Designing a minibinder against an Aquitalea Fe-S oxidoreductase

A tyrosine in a loop marked this site on an Fe-S oxidoreductase from Aquitalea. Around it lay polar residues, a lysine and many acidic side chains. The starting design was a helical minibinder of 80 residues, and the target sequence may represent only one domain of the enzyme. All structures and binding effects here were computed, and none was measured.

Target sequence: MQNLYIAPTSSTPEVNFQFDRHQLSLRGESYPENAHAFFGPIMQAIQAYLPTLHSTQVTLDVQLAYFNSSSTKVLLELFSLFNDAAVAGNYVTLNWHYIEDDETILEFGQEVADDFTALDFNPCALVE

Starting binder: GITPRRLRDLKRAIERTQANKYEVLREILARIEAAEAAGDEAALRAALRDLIAQERVLVEEYGEDAVDQNPIKIAEKMLQ

Computed backbone of the complex, before any changes:
Amino acid sequence: MQNLYIAPTSSTPEVNFQFDRHQLSLRGESYPENAHAFFGPIMQAIQAYLPTLHSTQVTLDVQLAYFNSSSTKVLLELFSLFNDAAVAGNYVTLNWHYIEDDETILEFGQEVADDFTALDFNPCALVE
Amino acid sequence: GITPRRLRDLKRAIERTQANKYEVLREILARIEAAEAAGDEAALRAALRDLIAQERVLVEEYGEDAVDQNPIKIAEKMLQ
């Protein structure tokens, strides 16, 4: 499984999926005009990666200062896939990075934790 | 409720969406900024209601995938 790297732009995050180390990250902001075009290859890679795991520890770091509603839909699909992998017997940690006074980001993270209970959800406060 | 954080988040959401290219939303953003500068909560609440109405028209016309819904969600929370 080849690692996936996508450089950040002003409107799309850095994607750094080190599949060989089971360490994955999304960092930046996400408001692409065409979410399916940006996220399509990302979701394909994740859908190919997750079935190869067997009792594997996986860490996903998400540090998004802003994401639009179409990106929200894709993030929920992504977290559902990781939750399913955890239900299947893997150990999936989601590190949710937020600035401590950002109610919107923290609140969405709590919804993710409530909805995807098989994930090891870890809120990570950032120093502003 | 209306808070400085939610108002900042709303303005950011409007600026970062495809909806920013619609003249009516730019006009409403200007009204929001003017109401904020004047400390005029009634004008701010009226602008928020108009924003929600106009965003819904755009969503109906162009679809959810073409029009970011974050401004609606934030404005609705602010009016609660």
């Amino acid at each position: 499984m080849q690692n996936l790297y996508i450089a950040p732009t002003s409107s799309t995050p850095e994607v750094n999926f080190q599949f060989d180390r089971h360490q994955l990250s999304l960092r930046g902001e996400s408001y692409p005009e065409n979410a399916h075009a940006f996220f399509g290859p990302i979701m394909q890679a994740i859908q190919a990666y997750l079935p190869t795991l067997h009792s594997t520890q996986v860490t996903l770091d998400v540090q998004l200062a802003y994401f639009n509603s179409s990106s929200t839909k894709v993030l929920l699909e992504l977290f559902s896939l990781f939750n399913d992998a955890a239900v299947a017997g893997n150990y999936v940690t989601l590190n949710w990075h937020y600035i401590e006074d950002d109610e919107t980001i923290l609140e969405f993270g709590q919804e993710v934790a409530d909805d995807f209970t098989a994930l090891d959800f870890n809120p990570c406060a950032l120093v502003e | 409720g209306i808070t400085p954080r939610r108002l900042r988040d709303l303005k950011r959401a409007i600026e970062r969406t495809q909806a920013n290219k619609y003249e009516v939303l730019r006009e409403i953003l200007a009204r929001i900024e003017a109401a904020e500068a004047a400390g005029d909560e009634a004008a701010l609440r009226a602008a928020l209601r108009d924003l929600i109405a106009q965003e819904r028209v755009l969503v109906e016309e162009y679809g959810e995938d073409a029009v970011d819904q974050n401004p609606i969600k934030i404005a609705e929370k602010m009016l609660q």

In the starting model, the binder's first helix lay across target Y66, while the loop leading into its fourth helix met target N68, S69 and K73. In each round, mutations were made in the current lead and the variant was compared with that lead.

Round 1. A53R+E55A+V57K changed the binder's third helix, where none of the original residues made lasting contact with the target. As a result of these mutations, predicted affinity increased, and the variant became the current lead. The new residues made no lasting contact either, so direct interactions did not explain the gain. The added positive charge may have suited the acidic site, but no single mutation could be credited.

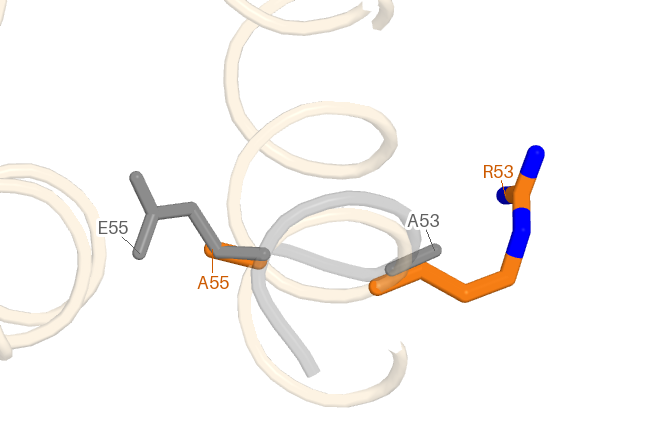
Binder mutations A53R and E55A, with old side chains gray and new ones orange; target residues, blue in the close-ups, are too distant to appear here. The close-ups each come from a single predicted structure, whose polar contacts are dashed; some don't hold up in repeat predictions, and the text doesn't count them.

Round 2. R5E+A13V+Q18S altered binder R5, which formed salt bridges with target D101 and D102, A13, which rested against target Y66, and Q18, which touched target E33. Introduced into the current lead, the mutations produced a large loss in predicted binding. The variant could not be placed reliably on the target. Repulsion between the new glutamate and the target's aspartates was a plausible cause, although the other changes may have contributed.

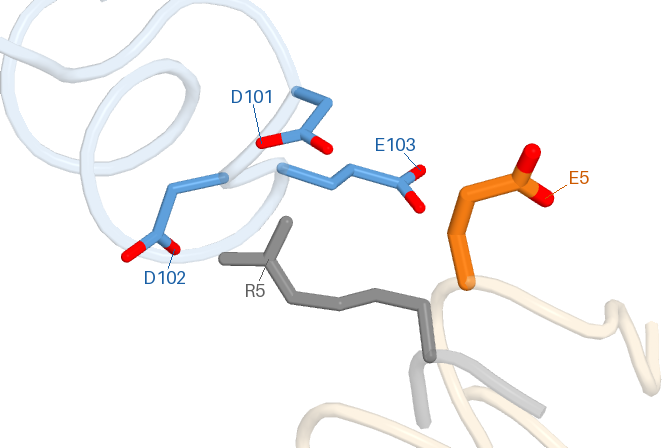
Binder mutation R5E beside target D101, D102 and E103.

Round 3. In R12I+Q18R+D68S, binder R12 had lain along target Y66 and hydrogen-bonded to the backbone of target A65, and Q18 had touched target E33. Binder D68 had contacted target N68 and hydrogen-bonded to target Y66 and S69. Relative to the current lead, computed binding deteriorated sharply, and no dependable complex emerged. Isoleucine has no side-chain hydrogen-bond donor, and serine lacks the reach and charge of aspartate, so both may have removed polar anchors.

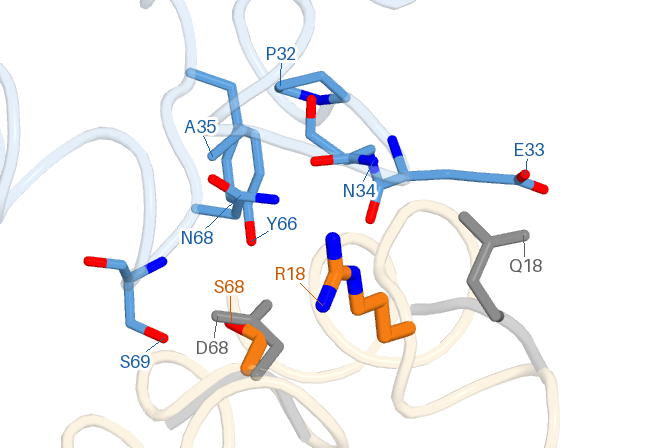
Binder mutations D68S and Q18R overlaid on the lead's pose, near target E33, Y66, N68 and S69.

Round 4. E64L replaced a binder loop glutamate that had formed a salt bridge with target K73 at the start but only grazed it in the current lead. Assessment of the mutation suggested poorer binding, and the lead was kept. Leucine found no regular partner, and binder D65 lost its salt bridge to target K73, although binder N70 gained a hydrogen bond to target S69. The glutamate may have helped keep this acidic loop facing the lysine.

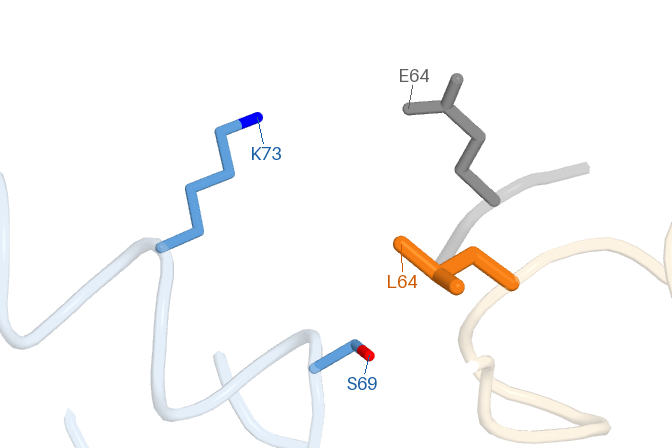
Binder mutation E64L near target S69 and K73.

Round 5. K77G removed a side chain in the binder's fourth helix that formed a salt bridge with target E107. As a result, predicted affinity fell steeply. Glycine did not engage the target, and a salt bridge that the lead made between binder R6 and target E103 also disappeared. The lysine probably helped secure the binder to this acidic target helix, though glycine may also have loosened the binder's own helix.

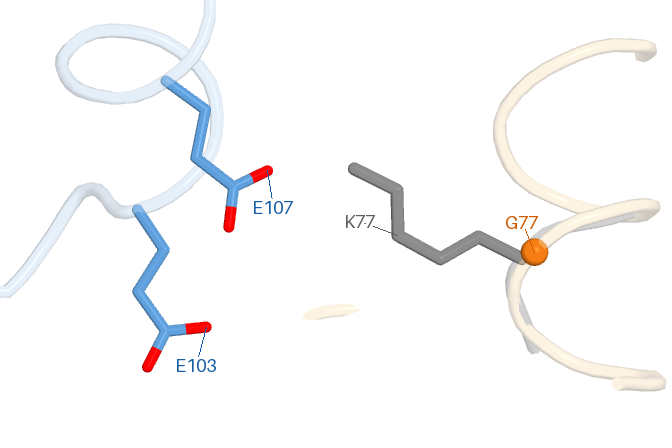
Binder mutation K77G opposite target E103 and E107.

Round 6. E64D+V67I+Q69E involved binder E64 and V67, which brushed target K73 and S69 respectively, and binder Q69, whose backbone hydrogen-bonded to target S69. In the current lead, these mutations produced a large loss in modelled binding. The backbone bond survived and binder N70 gained a bond to target S69, but binder D64 and I67 made no lasting contacts. Binder D65 lost its bridge to target K73, and binder D68 its bond to target Y66. Even conservative changes, taken together, apparently disturbed the loop's fit.

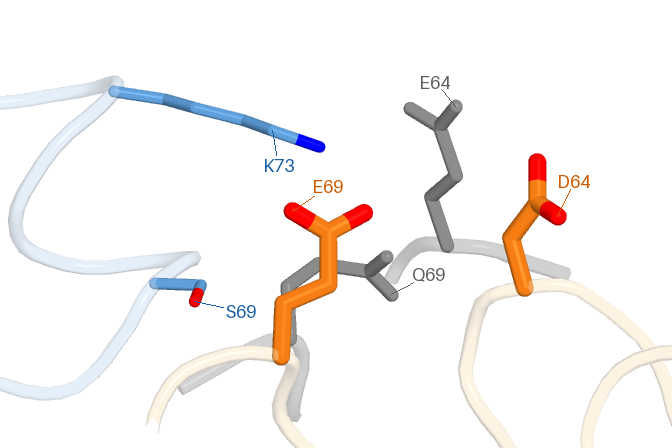
Binder mutations Q69E and E64D near target S69 and K73.

Round 7. Q18N+A43S+D68R changed binder Q18, next to target E33, A43, which lay away from the interface, and D68, which hydrogen-bonded to target Y66 and S69. Against the current lead, predicted binding deteriorated greatly, and the binder's position became uncertain. Arginine was a reasonable suspect, since it put a long hydrogen-bond donor in place of a compact acceptor, but the combination could not establish this.

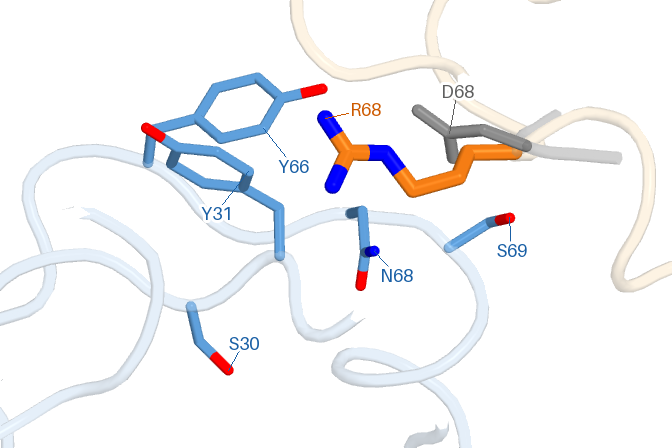
Binder mutation D68R overlaid on the lead's pose, near target Y31, Y66, N68 and S69.

Round 8. In R6E+R16Q+D65S, binder R6, R16 and D65 had formed salt bridges with target E103, E29 and K73 respectively. R16 had also rested against target Y31 and Y66. Evaluation suggested much poorer binding, with no trustworthy arrangement of the two chains. Each mutation removed a complementary charge, and R6E also set one acid opposite another, so the damage may have been shared.

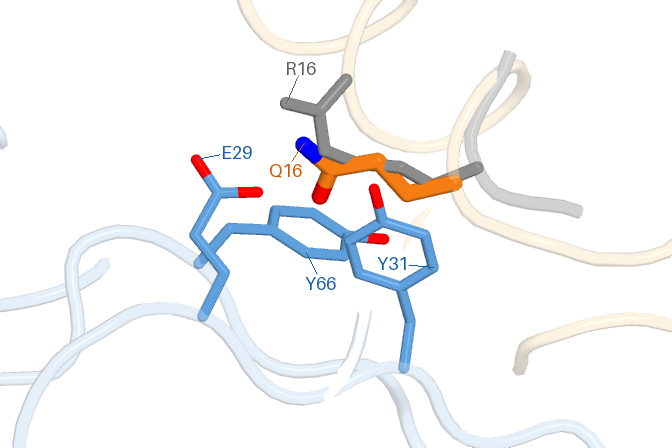
Binder mutation R16Q overlaid on the lead's pose, beside target E29, Y31 and Y66.

Round 9. R5Y+R16N+D68V replaced binder R5, paired with target D101 and D102, R16, paired with target E29, and D68, hydrogen-bonded to target Y66 and S69. As a result, computed affinity dropped markedly, and the complex was left poorly defined. Tyrosine and asparagine cannot form salt bridges, and valine's side chain cannot accept hydrogen bonds, which probably weakened several parts of the interface at once.

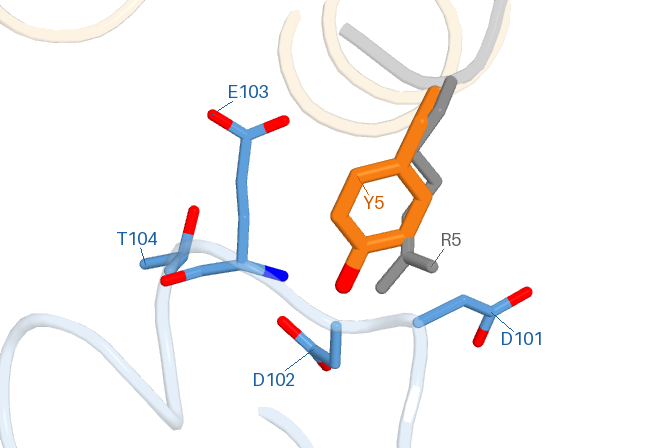
Binder mutation R5Y overlaid on the lead's pose, near target D101, D102, E103 and T104.

Round 10. Q18N shortened the binder loop residue that touched target E33. Introduced into the current lead, it produced a gain in predicted binding and was carried forward. Asparagine kept the contact and added a hydrogen bond to target E33, although binder D68 lost its bond to target Y66. The shorter side chain probably presented its amide to the carboxylate more favorably. This also suggested that the loss in round 7 had come from the accompanying mutations.

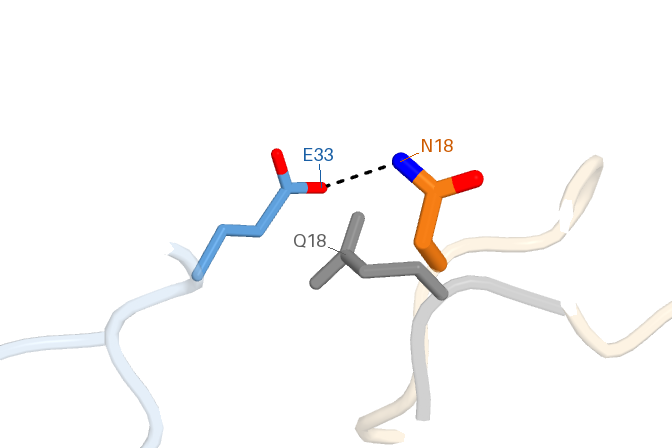
Binder mutation Q18N beside target E33.

Round 11. R5I+A13V+D68E altered binder R5, now paired with target D102, A13, against target Y66, and D68, which touched target N68 and hydrogen-bonded to target S69. Relative to the current lead, modelled binding deteriorated severely, and no reliable placement was found. Glutamate preserved the charge at binder position 68 but may have been too long. The loss of arginine or the bulk of valine could equally have been responsible.

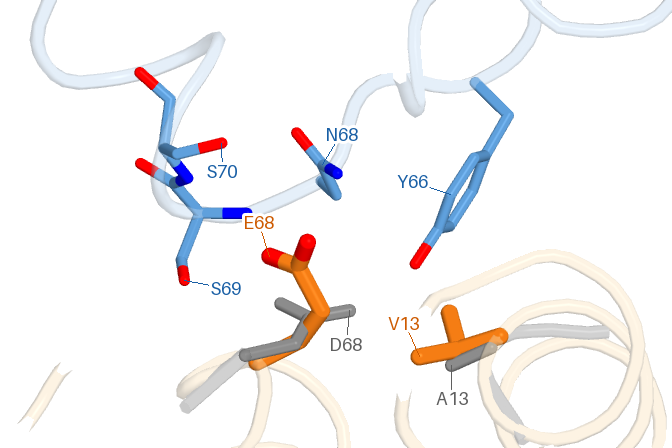
Binder mutations D68E and A13V overlaid on the lead's pose, near target Y66, N68 and S69.

Round 12. In R6A+D65E+K77F, binder R6, D65 and K77 had made salt bridges with target E103, K73 and E107 respectively. The calculation suggested far poorer binding and left the binder's location in doubt. D65E retained its charge, so the likelier cause was the removal of the positive residues facing the target's acidic helix.

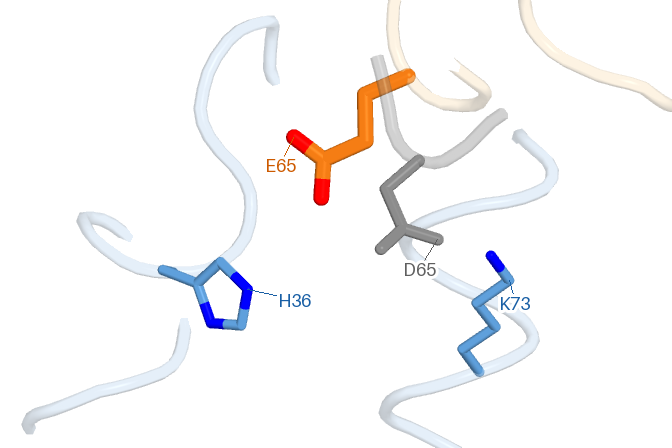
Binder mutation D65E overlaid on the lead's pose, near target H36 and K73.

Round 13. R12A truncated a binder arginine that lay along target Y66, hydrogen-bonded to the backbone of target A65 and, in this lead, formed a salt bridge with target D102. As a result, predicted affinity decreased drastically, and the binder had no well-defined position. Arginine combines a long contact surface with a charged, hydrogen-bonding tip. Neither alanine nor the earlier isoleucine could offer both, which probably explained the loss.

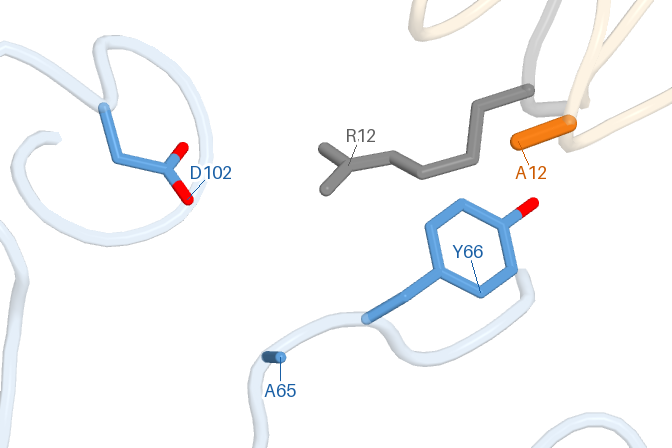
Binder mutation R12A beside target A65, Y66 and D102.

Round 14. A13L enlarged the binder residue whose methyl group rested against target Y66. Placed in the current lead, it produced a large loss in computed binding, and no credible complex was obtained. Leucine often pairs well with aromatic rings, but here there was probably too little room. The losses in both variants containing A13V were consistent with that reading.

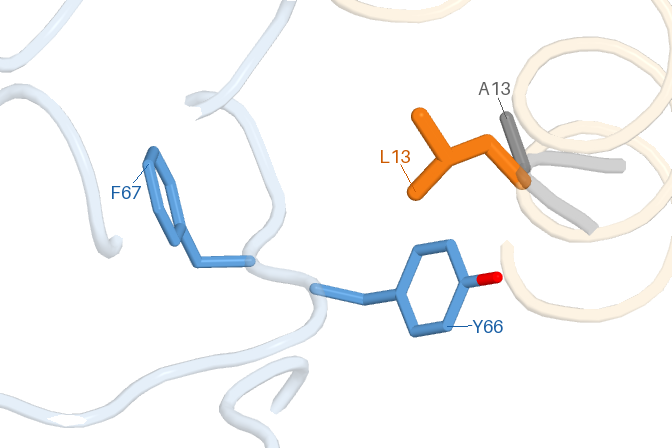
Binder mutation A13L beside target Y66 and F67.

Round 15. R16Q, this time alone, replaced the binder arginine that paired with target E29 and lay against target Y31 and Y66. Compared with the current lead, predicted binding deteriorated steeply, and the chains could not be docked with confidence. Glutamine, like the asparagine of round 9, is polar but shorter and neutral. The position apparently needed both reach across the rings and a charge for the glutamate.

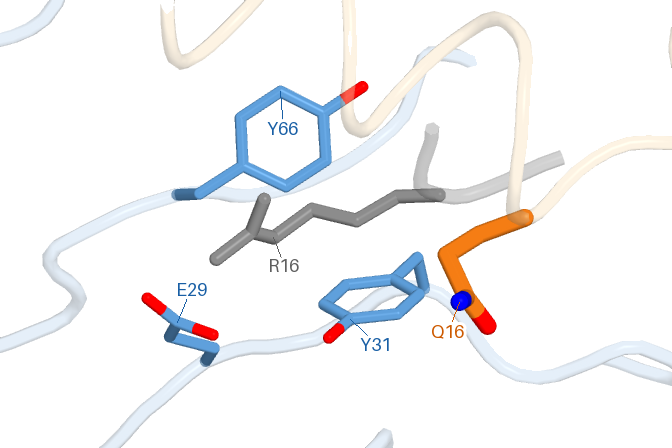
Binder mutation R16Q beside target E29, Y31 and Y66.

Round 16. R5L+R6E+D9W changed binder R5 and R6, paired with target D102 and E103, and binder D9, which sat close to the like charge of target D102. Evaluation suggested much poorer binding, with an uncertain orientation on the target. Any relief from removing the aspartate was probably outweighed by the lost arginines, the new acid or the bulk of tryptophan.

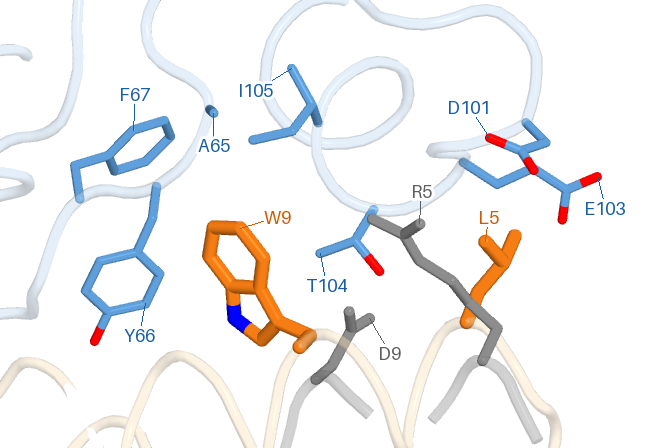
Binder mutations D9W and R5L overlaid on the lead's pose, near target Y66, D101, E103 and T104.

Round 17. N70K replaced a binder asparagine that hydrogen-bonded to target Y66 and the backbone of target F67 while touching target N68. As a result, modelled affinity fell sharply, and no convincing complex remained. A short amide can both donate and accept hydrogen bonds, whereas lysine is longer and only donates. Positive charge apparently could not substitute for that fit, even on an acidic target.

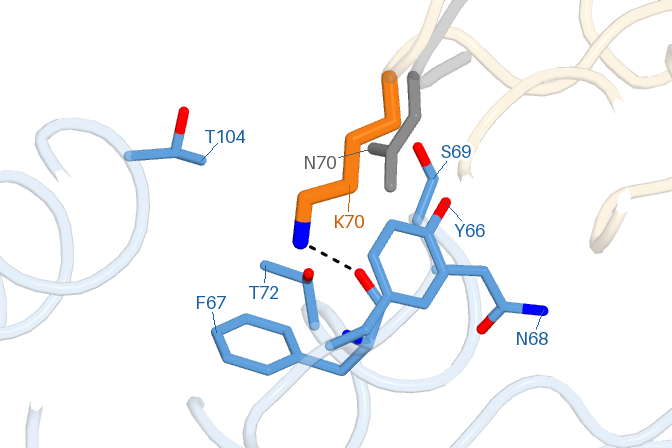
Binder mutation N70K among target Y66, F67, N68 and S69.

Round 18. K77Y exchanged the binder lysine paired with target E107 for an aromatic residue. Introduced into the current lead, it produced a large loss in predicted binding. Tyrosine made no lasting contact with the target. Binder K21 gained a salt bridge to target E33, while binder N18 lost its close fit against that residue. Since glycine and tyrosine both fared badly despite their different sizes, the missing charge was the likeliest common cause.

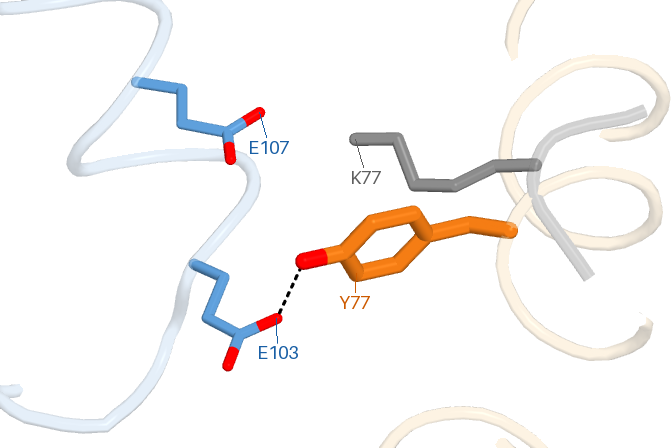
Binder mutation K77Y opposite target E103 and E107.

Round 19. D65Y replaced the binder aspartate that formed a salt bridge with target K73. Relative to the current lead, computed binding deteriorated, and the lead was retained. Tyrosine settled against the lysine, and binder R5 gained a hydrogen bond to the backbone of target D101. These contacts apparently did not repay the lost charge pair.

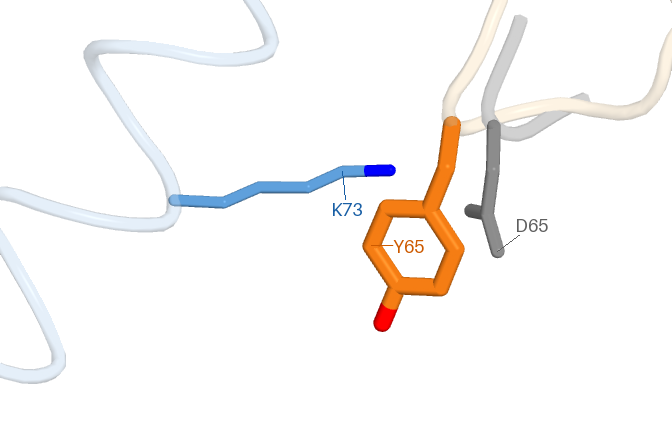
Binder mutation D65Y beside target K73.

The best design was the lead from round 10, carrying Q18N+A53R+E55A+V57K. Its predicted binding was far better than that of the start, and its interface was modelled with confidence.

Final binder: GITPRRLRDLKRAIERTNANKYEVLREILARIEAAEAAGDEAALRAALRDLIRQARKLVEEYGEDAVDQNPIKIAEKMLQ

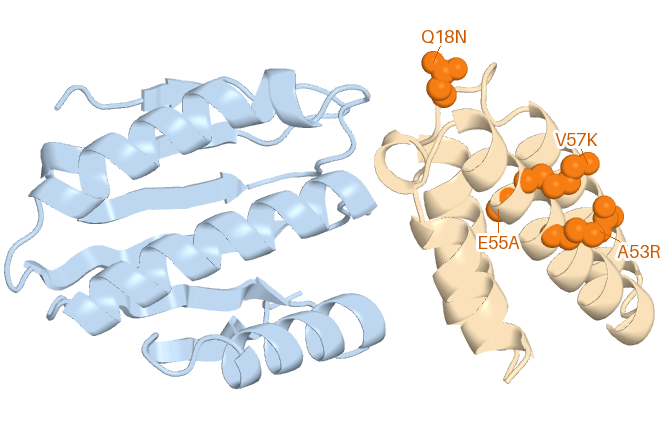
The final complex, with the target pale blue, the binder pale orange and side chains that differ from the start shown as orange spheres.

The predictions favored a close fit around target Y66, supplied by binder arginines at positions 12 and 16, a small alanine at 13 and asparagine at 70. Asparagine at binder position 18 suited target E33. Aspartate at binder position 68 appeared to suit target N68 and S69, although it was never changed alone.

Around this center, the predictions favored complementary charges: lysine at binder position 77 for target E107, and acids at binder positions 64 and 65 near target K73. Arginines at binder positions 5 and 6 matched target D102 and E103, though that evidence came only from combined mutations. Added positive charge on the binder's third helix may also have helped. The changes to avoid were extra bulk against target Y66, longer side chains in place of short hydrogen-bonding ones, and neutral or like-charged replacements for salt-bridge partners.